Researcher: The target is a helix-turn-helix transcriptional regulator from Phenylobacterium sp.

Target sequence: MDERAIYRAVGRRLRQRRRFLDLTLEDIARACSVSFQQIQKYESGTSAISVAKLVVLADALQVPASFFVENLNFESRPRTDAEVESFRANAA

Starting nanobody: QVQLQESGGGLVQPGGSLRLSCAASGDISSAKKMGWYRQSPGKQRELVATIFRSGGTIHVYSVKGRFTISRENAKNAWYLQMNSLKPEDTGVYYCHARREGQPPSWGQGTQVTVSS

Here is the predicted structure of the unmutated complex.
Amino acid sequence: MDERAIYRAVGRRLRQRRRFLDLTLEDIARACSVSFQQIQKYESGTSAISVAKLVVLADALQVPASFFVENLNFESRPRTDAEVESFRANAA
Amino acid sequence: QVQLQESGGGLVQPGGSLRLSCAASGDISSAKKMGWYRQSPGKQRELVATIFRSGGTIHVYSVKGRFTISRENAKNAWYLQMNSLKPEDTGVYYCHARREGQPPSWGQGTQVTVSS
């Protein structure tokens, strides 16, 4: 998976999670202290997201940062036992 | 339709505290989320804080560490504790609730003024 495809996949997960929480782009922008336009770019995959910013976004969206990057290789890979336990803890 | 009523607004000095309350006229325990928005003159209404059915919360960056949202399902109520208030926090505060499959409910608003 190339870099651009990764940005688009992460962006789709951001948008899906935000919409699931019934939050607007401006809501997330204010929660994370970024511009409305920057959130649009993140969701469309046209801008890279730093690790630090991804952590801030994940906190605002009530998920672990791993939620956005796990299983990005188009197909699920077998998860380790640690990954399963972390995901289950956060899903509760 | 559920009706929402804010209380607890007022005039305070910078550094002061206020506690806002929102009371709902009907059962809101199944709401997807409940929250607070504010509006300053000439600006659009903006999110301040939200609490989700799960108990998870969001506080916008400008109020994080100073404001705390909480709820009491038994009383059909939720609250915004506002500490270390700044002039920039001045505005009309609206409570908000969203029930699944329904349009959002809004209160009438309560004025908060932070001025020396």

All structures and binding outcomes here are computed predictions, and none has been measured.

Numbering each chain sequentially, the first design makes K32R and K33S in the binder's CDR1, with T57I and H59T in CDR2. K32, K33 and T57 hydrogen-bond to target F20, D22 and Q62 respectively, while H59 grazes target A31. What happens?

Modeller: The predicted effect is strongly negative, and no reliable binding pose emerges. Serine is probably too short to replace lysine's bond to the target backbone, but any of the four edits could contribute. The starting design remains the parent.

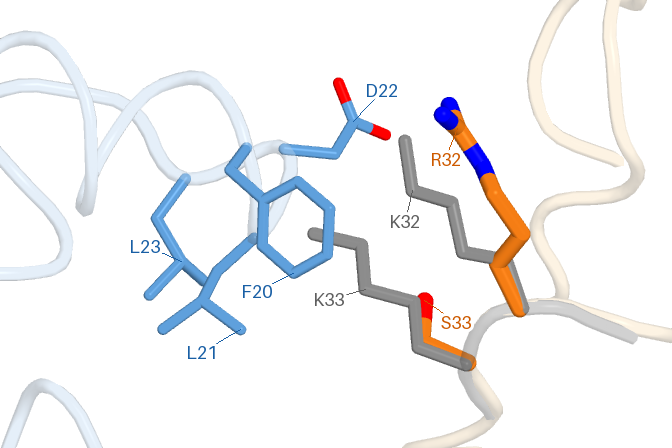
K32R and K33S laid onto the parent's pose near target F20, L21 and D22, with old side chains gray, new ones orange and target residues blue. These views use one predicted model apiece and draw its polar contacts as dashes; the description keeps to bonds found in a majority of the models.

Researcher: What about K32E, K33A, G56Y and T57S? The two lysines bond to the backbone of target F20 and D22, while G56 and T57 lie by target Q62.

Modeller: This is expected to be a far weaker binder, with no dependable pose. Removing both positive charges and adding a negative one near the acidic target D22 is a plausible cause, though the CDR2 edits may also matter.

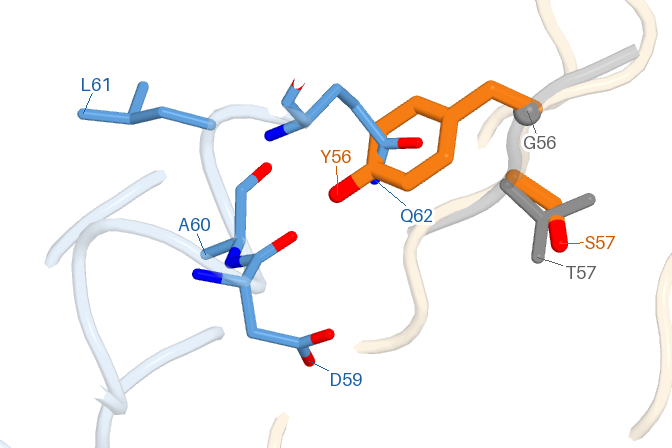
G56Y and T57S laid onto the parent's pose beside target D59, A60 and Q62.

Researcher: Suppose only CDR2 changes, with G56L and I58F. G56 just brushes target Q62, and I58 rests against target L23 and A60.

Modeller: The pair is predicted to diminish binding sharply, and the placement becomes uncertain. A rigid phenyl ring may fit poorly against that small hydrophobic patch, or leucine may suit the loop less well than flexible glycine.

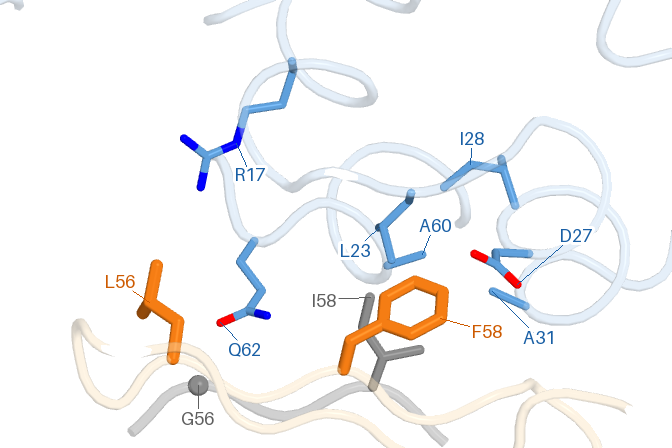
I58F and G56L near target L23, A31, A60 and Q62.

Researcher: Next come F52L, G56S, T57I and I58V, all in CDR2. F52 sits against target L21, L23 and Q62, and the other three span target Q62, L23 and A60.

Modeller: They are expected to reduce affinity greatly, leaving no convincing pose. Two neighbouring hydrophobic side chains shrink at once, which may leave the surface around target L23 poorly covered.

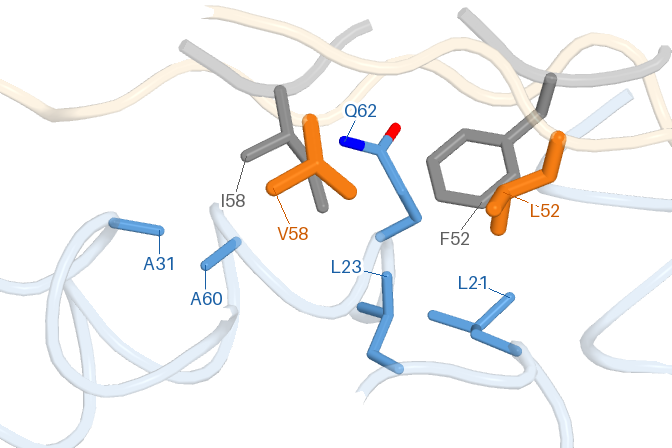
I58V and F52L near target L21, L23, A60 and Q62.

Researcher: How do K32A, F52L, I58L and R98K fare? K32 bonds to target F20, F52 and I58 share target L23, and R98 in CDR3 forms a salt bridge with target D22.

Modeller: The combination is predicted to be highly deleterious, and the complex cannot be placed with confidence. Alanine removes a charged hydrogen-bond donor while the hydrophobic contacts are also being reshaped. That may be too much together, but it says little about each edit alone.

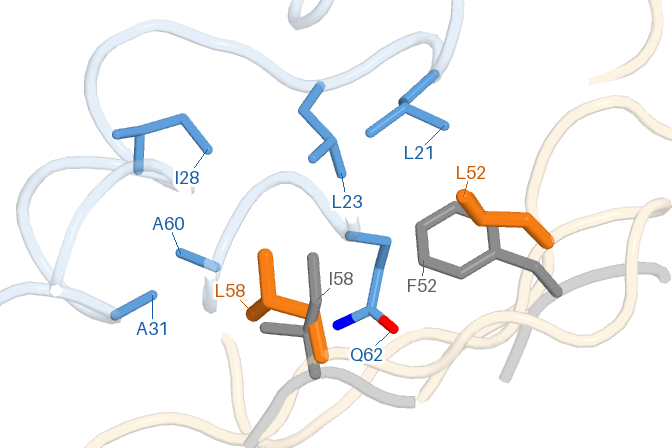
I58L and F52L beside target L21, L23, A31 and A60.

Researcher: Another design pairs G56N with I58M, replacing the glycine that skims target Q62 and the isoleucine against target L23 and A60.

Modeller: It is predicted to be neutral, so the parent stays. N56 leans on target Q62 and hydrogen-bonds to it, while M58 contacts target L23, A31 and A60. An amide suits a glutamine neighbour, and flexible methionine can adapt to a hydrophobic patch, yet the added contacts bring no clear predicted gain.

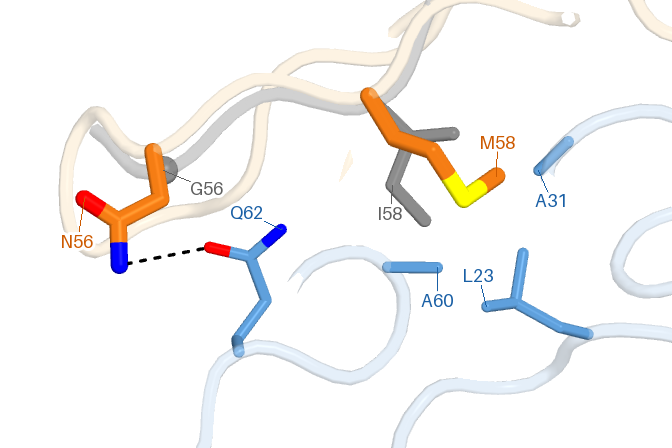
I58M and G56N with target L23, A31, A60 and Q62.

Researcher: And G56L with R98Y? G56 has only slight contact with target Q62, and R98 pairs with target D22.

Modeller: A much weaker binder is expected, without a trustworthy pose. Tyrosine cannot form the salt bridge, and leucine's side chain cannot hydrogen-bond to the glutamine as asparagine's does. Either could be responsible.

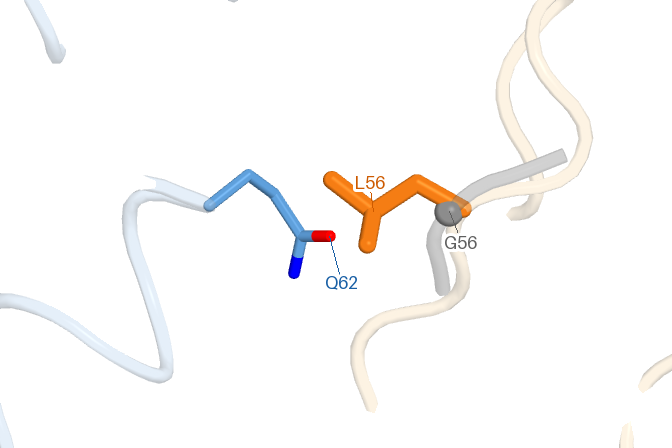
G56L laid onto the parent's pose next to target Q62.

Researcher: Consider K33E and F52R. K33 bonds to the backbone of target D22, and F52 covers target L21, L23 and Q62.

Modeller: The predicted effect is very negative, with no settled pose. Both edits look chemically mismatched: glutamate would face an aspartate, and arginine would bring a charge against two leucines.

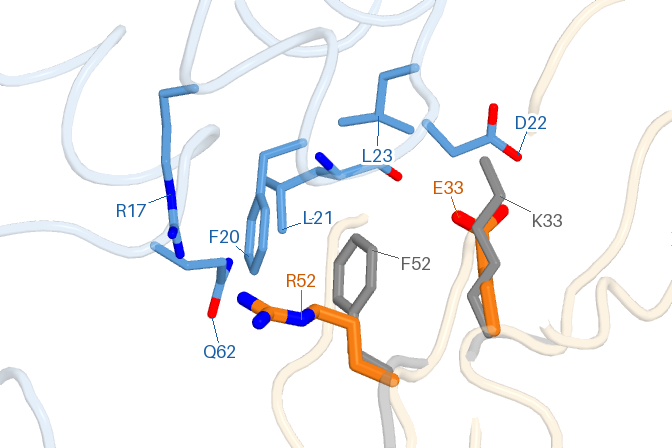
F52R and K33E laid onto the parent's pose near target L21, D22, L23 and Q62.

Researcher: What if that phenylalanine on target L21, L23 and Q62 changes through F52I, while R98N replaces the arginine paired with target D22?

Modeller: These edits are expected to reduce affinity severely, and the pose is again unreliable. Isoleucine stays hydrophobic but branches close to the backbone and may cover the leucines less well. Asparagine also removes a positive charge near target D22.

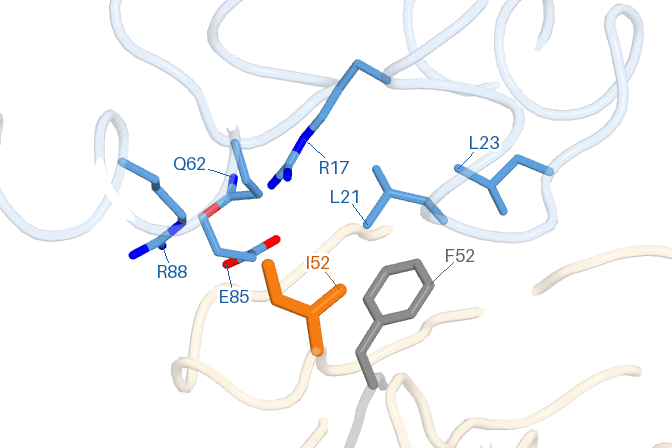
F52I near target L21, L23 and Q62.

Researcher: Now take I58L with R99Y, Q102E and P104D. I58 touches target L23 and A60, and the three CDR3 residues have no lasting target contact.

Modeller: This design is predicted to boost binding, and it becomes the parent. L58 lies against target A31 and A60, while the new CDR3 residues still make no persistent contact. Elsewhere, binder K32 gains a salt bridge to target D22, and K33 gains a hydrogen bond to the backbone of target L21. Leucine's shape or an indirect CDR3 effect may seat the lysines better, but no single edit can take the credit.

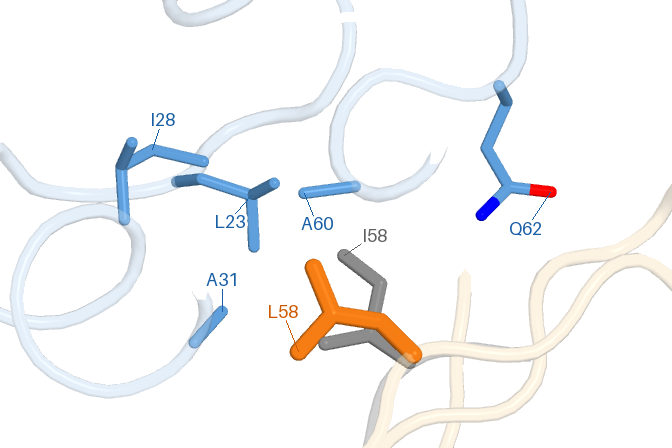
I58L beside target L23, A31 and A60.

Researcher: On that parent, what do L58F and R98Q do? L58 rests on target A31 and A60, and R98 still pairs with target D22.

Modeller: They are predicted to be strongly deleterious, with no credible pose. Both designs with phenylalanine at binder position 58 behave this way, suggesting limited room. Glutamine's lack of charge is a competing explanation.

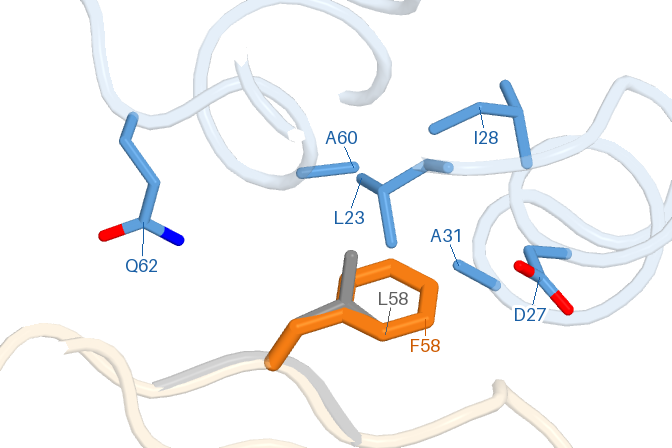
L58F laid onto the parent's pose near target L23, A31 and A60.

Researcher: Then there is T57F with L58I. T57 makes a backbone hydrogen bond to target Q62, and L58 contacts target A31 and A60.

Modeller: The result is expected to be a far weaker binder, although it retains a pose. F57 keeps the backbone bond, and I58 returns to target L23 and A60. Undoing the leucine or adding a bulky ring could be costly, but the contacts don't explain so large a drop.

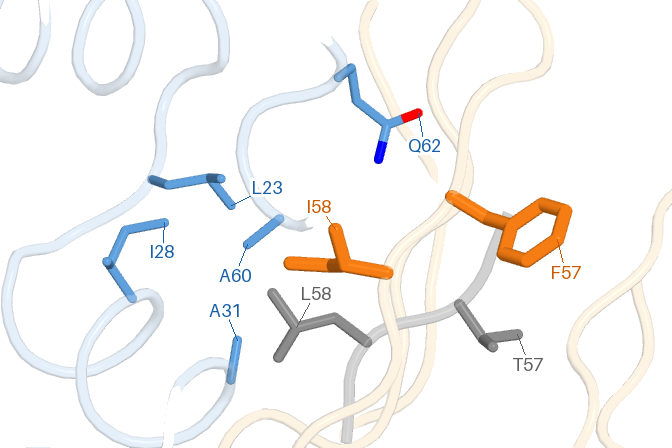
L58I and T57F with target L23, A31, A60 and Q62.

Researcher: How about S54T and R98K? S54 in CDR2 has no regular target contact, while R98 lies against target D22 in a salt bridge.

Modeller: The pair is expected to enhance affinity, and both edits pass into the new parent. T54 still makes no consistent contact, and K98 only grazes target D22, so the contacts don't account for the gain. The arginine's salt bridge appears dispensable here, perhaps because binder K32 now supplies one and lysine keeps a positive charge nearby.

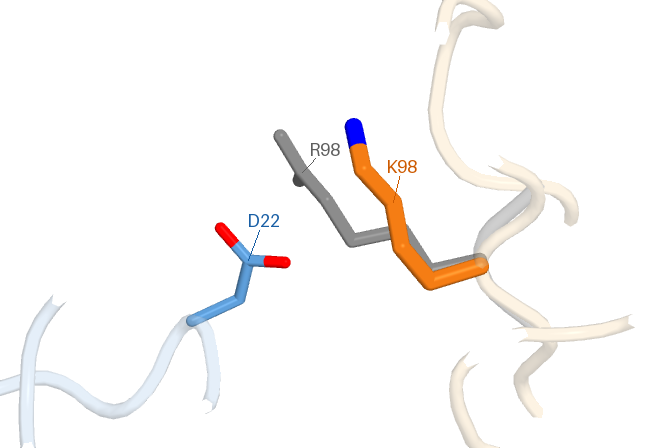
R98K next to target D22.

Researcher: What follows from F52V and G56S? In this parent F52 sits on target L21 and Q62, and G56 brushes Q62.

Modeller: The predicted effect is heavily negative, and no pose is well supported. Valine may be too short to reach across the surface that phenylalanine covers, though serine could also disturb the loop.

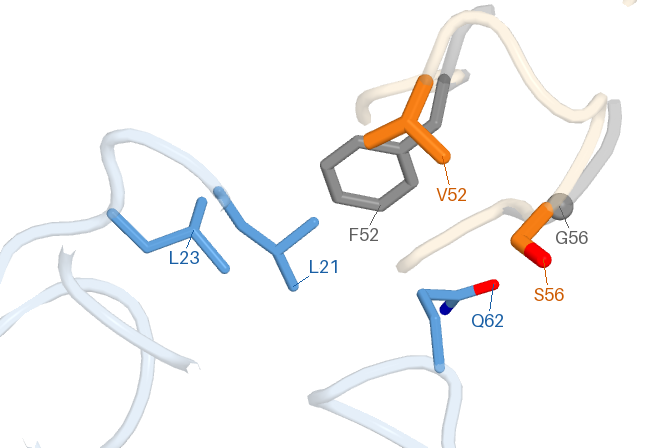
F52V and G56S laid onto the parent's pose near target L21, L23 and Q62.

Researcher: Take K33F and H59F. K33 bonds to the backbone of target L21 and D22, whereas H59 scarcely reaches target A31.

Modeller: They are predicted to diminish binding greatly, leaving the pose unresolved. A phenyl ring cannot donate lysine's hydrogen bonds to the target loop. That makes K33F the likelier cause, though it is not isolated.

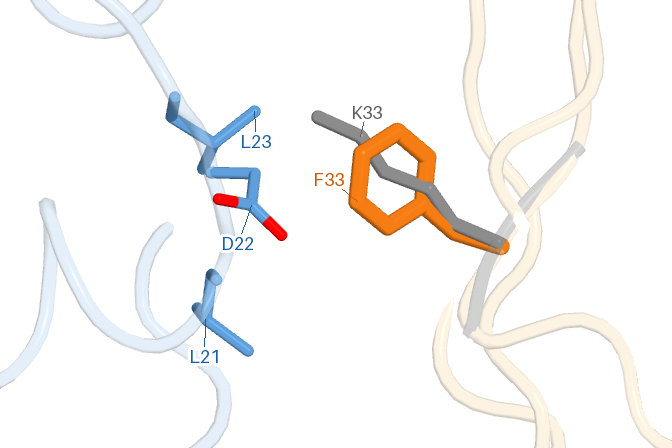
K33F laid onto the parent's pose beside target L21, D22 and L23.

Researcher: What about K32H, F52Q, L58E and H59F? K32 engages target F20 and D22, F52 covers target L21 and Q62, L58 meets target A31 and A60, and H59 skims that same A31.

Modeller: Together they are expected to reduce affinity drastically, with no firm pose. Two hydrophobic contacts turn polar, and burying glutamate against alanines would be costly. Mostly uncharged histidine is also a poor salt-bridge partner.

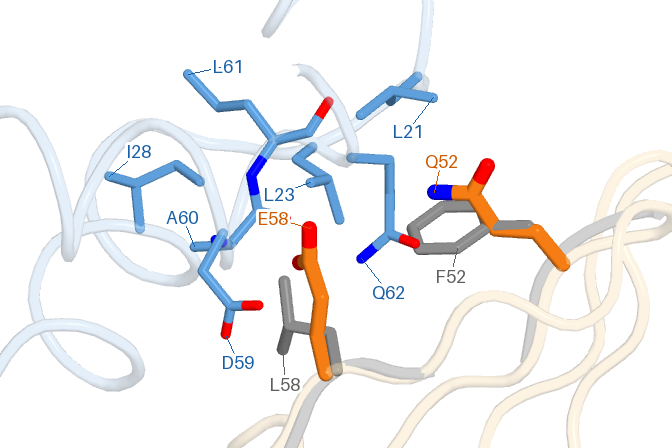
L58E and F52Q laid onto the parent's pose near target L21, L23, A60 and Q62.

Researcher: And K32W, F52L, T57I and H59N? K32 bonds to target F20 and D22, F52 contacts target L21 and Q62, T57 bonds to that Q62, and H59 grazes target A31.

Modeller: This is expected to be a weaker binder, so the parent stands. W32 hardly touches target D22, but L52 contacts target L21, L23 and Q62, I57 keeps the backbone bond, and N59 still grazes target A31. Binder K33 loses its bond to target L21 and takes over the salt bridge to D22, while binder R53 now contacts target F20 and bonds to its backbone. These neighbours may compensate only partly for the missing lysine.

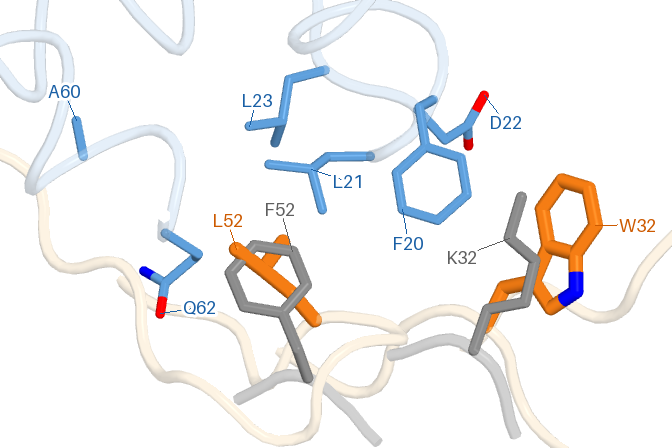
F52L and K32W near target F20, L21, D22 and Q62.

Researcher: Which design comes out best overall?

Modeller: The one carrying S54T, I58L, R98K, R99Y, Q102E and P104D. It is expected to be a far stronger binder than the start, with a confidently predicted interface.

Its sequence is: QVQLQESGGGLVQPGGSLRLSCAASGDISSAKKMGWYRQSPGKQRELVATIFRTGGTLHVYSVKGRFTISRENAKNAWYLQMNSLKPEDTGVYYCHAKYEGEPDSWGQGTQVTVSS

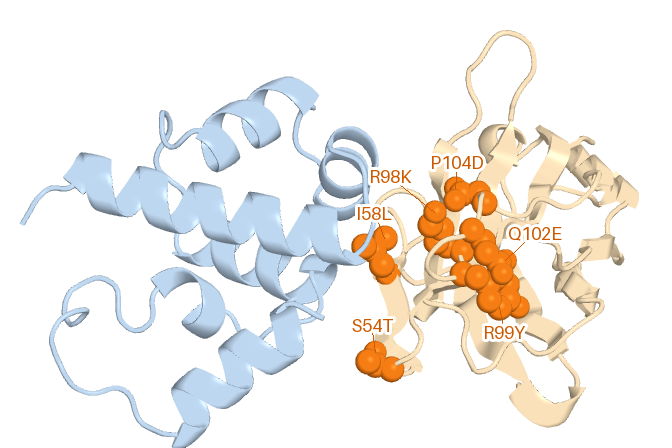
The whole final complex, with the target pale blue, the binder pale orange and side chains that differ from the start as orange spheres.

Researcher: What does this target want from a binder?

Modeller: The predictions favor lysines at binder positions 32 and 33, donating hydrogen bonds to the backbone of target F20, L21 and D22 and balancing the aspartate's charge. They also favor phenylalanine at 52 over target L21 and Q62, and a medium aliphatic residue at 58, with leucine on target A31 and A60 in the best design. Position 57 bonds to target Q62 through its backbone, and the best design keeps threonine there, glycine at 56 and a positive charge at 98.

The framework contributes too, though no edit probes it. Binder E46 forms a salt bridge with target R30, V60 rests on that arginine, and Y61 bonds to it backbone to backbone while touching target S33. Binder L47 lies against target D27.

The predictions disfavor removing positive charge or adding acids near target D22, polar or very short residues at binder 52 and 58, an aromatic ring at 58, and bulky hydrophobic residues at 56. Because every design combines edits, these preferences are inferences, and an extra contact alone does not guarantee better predicted binding.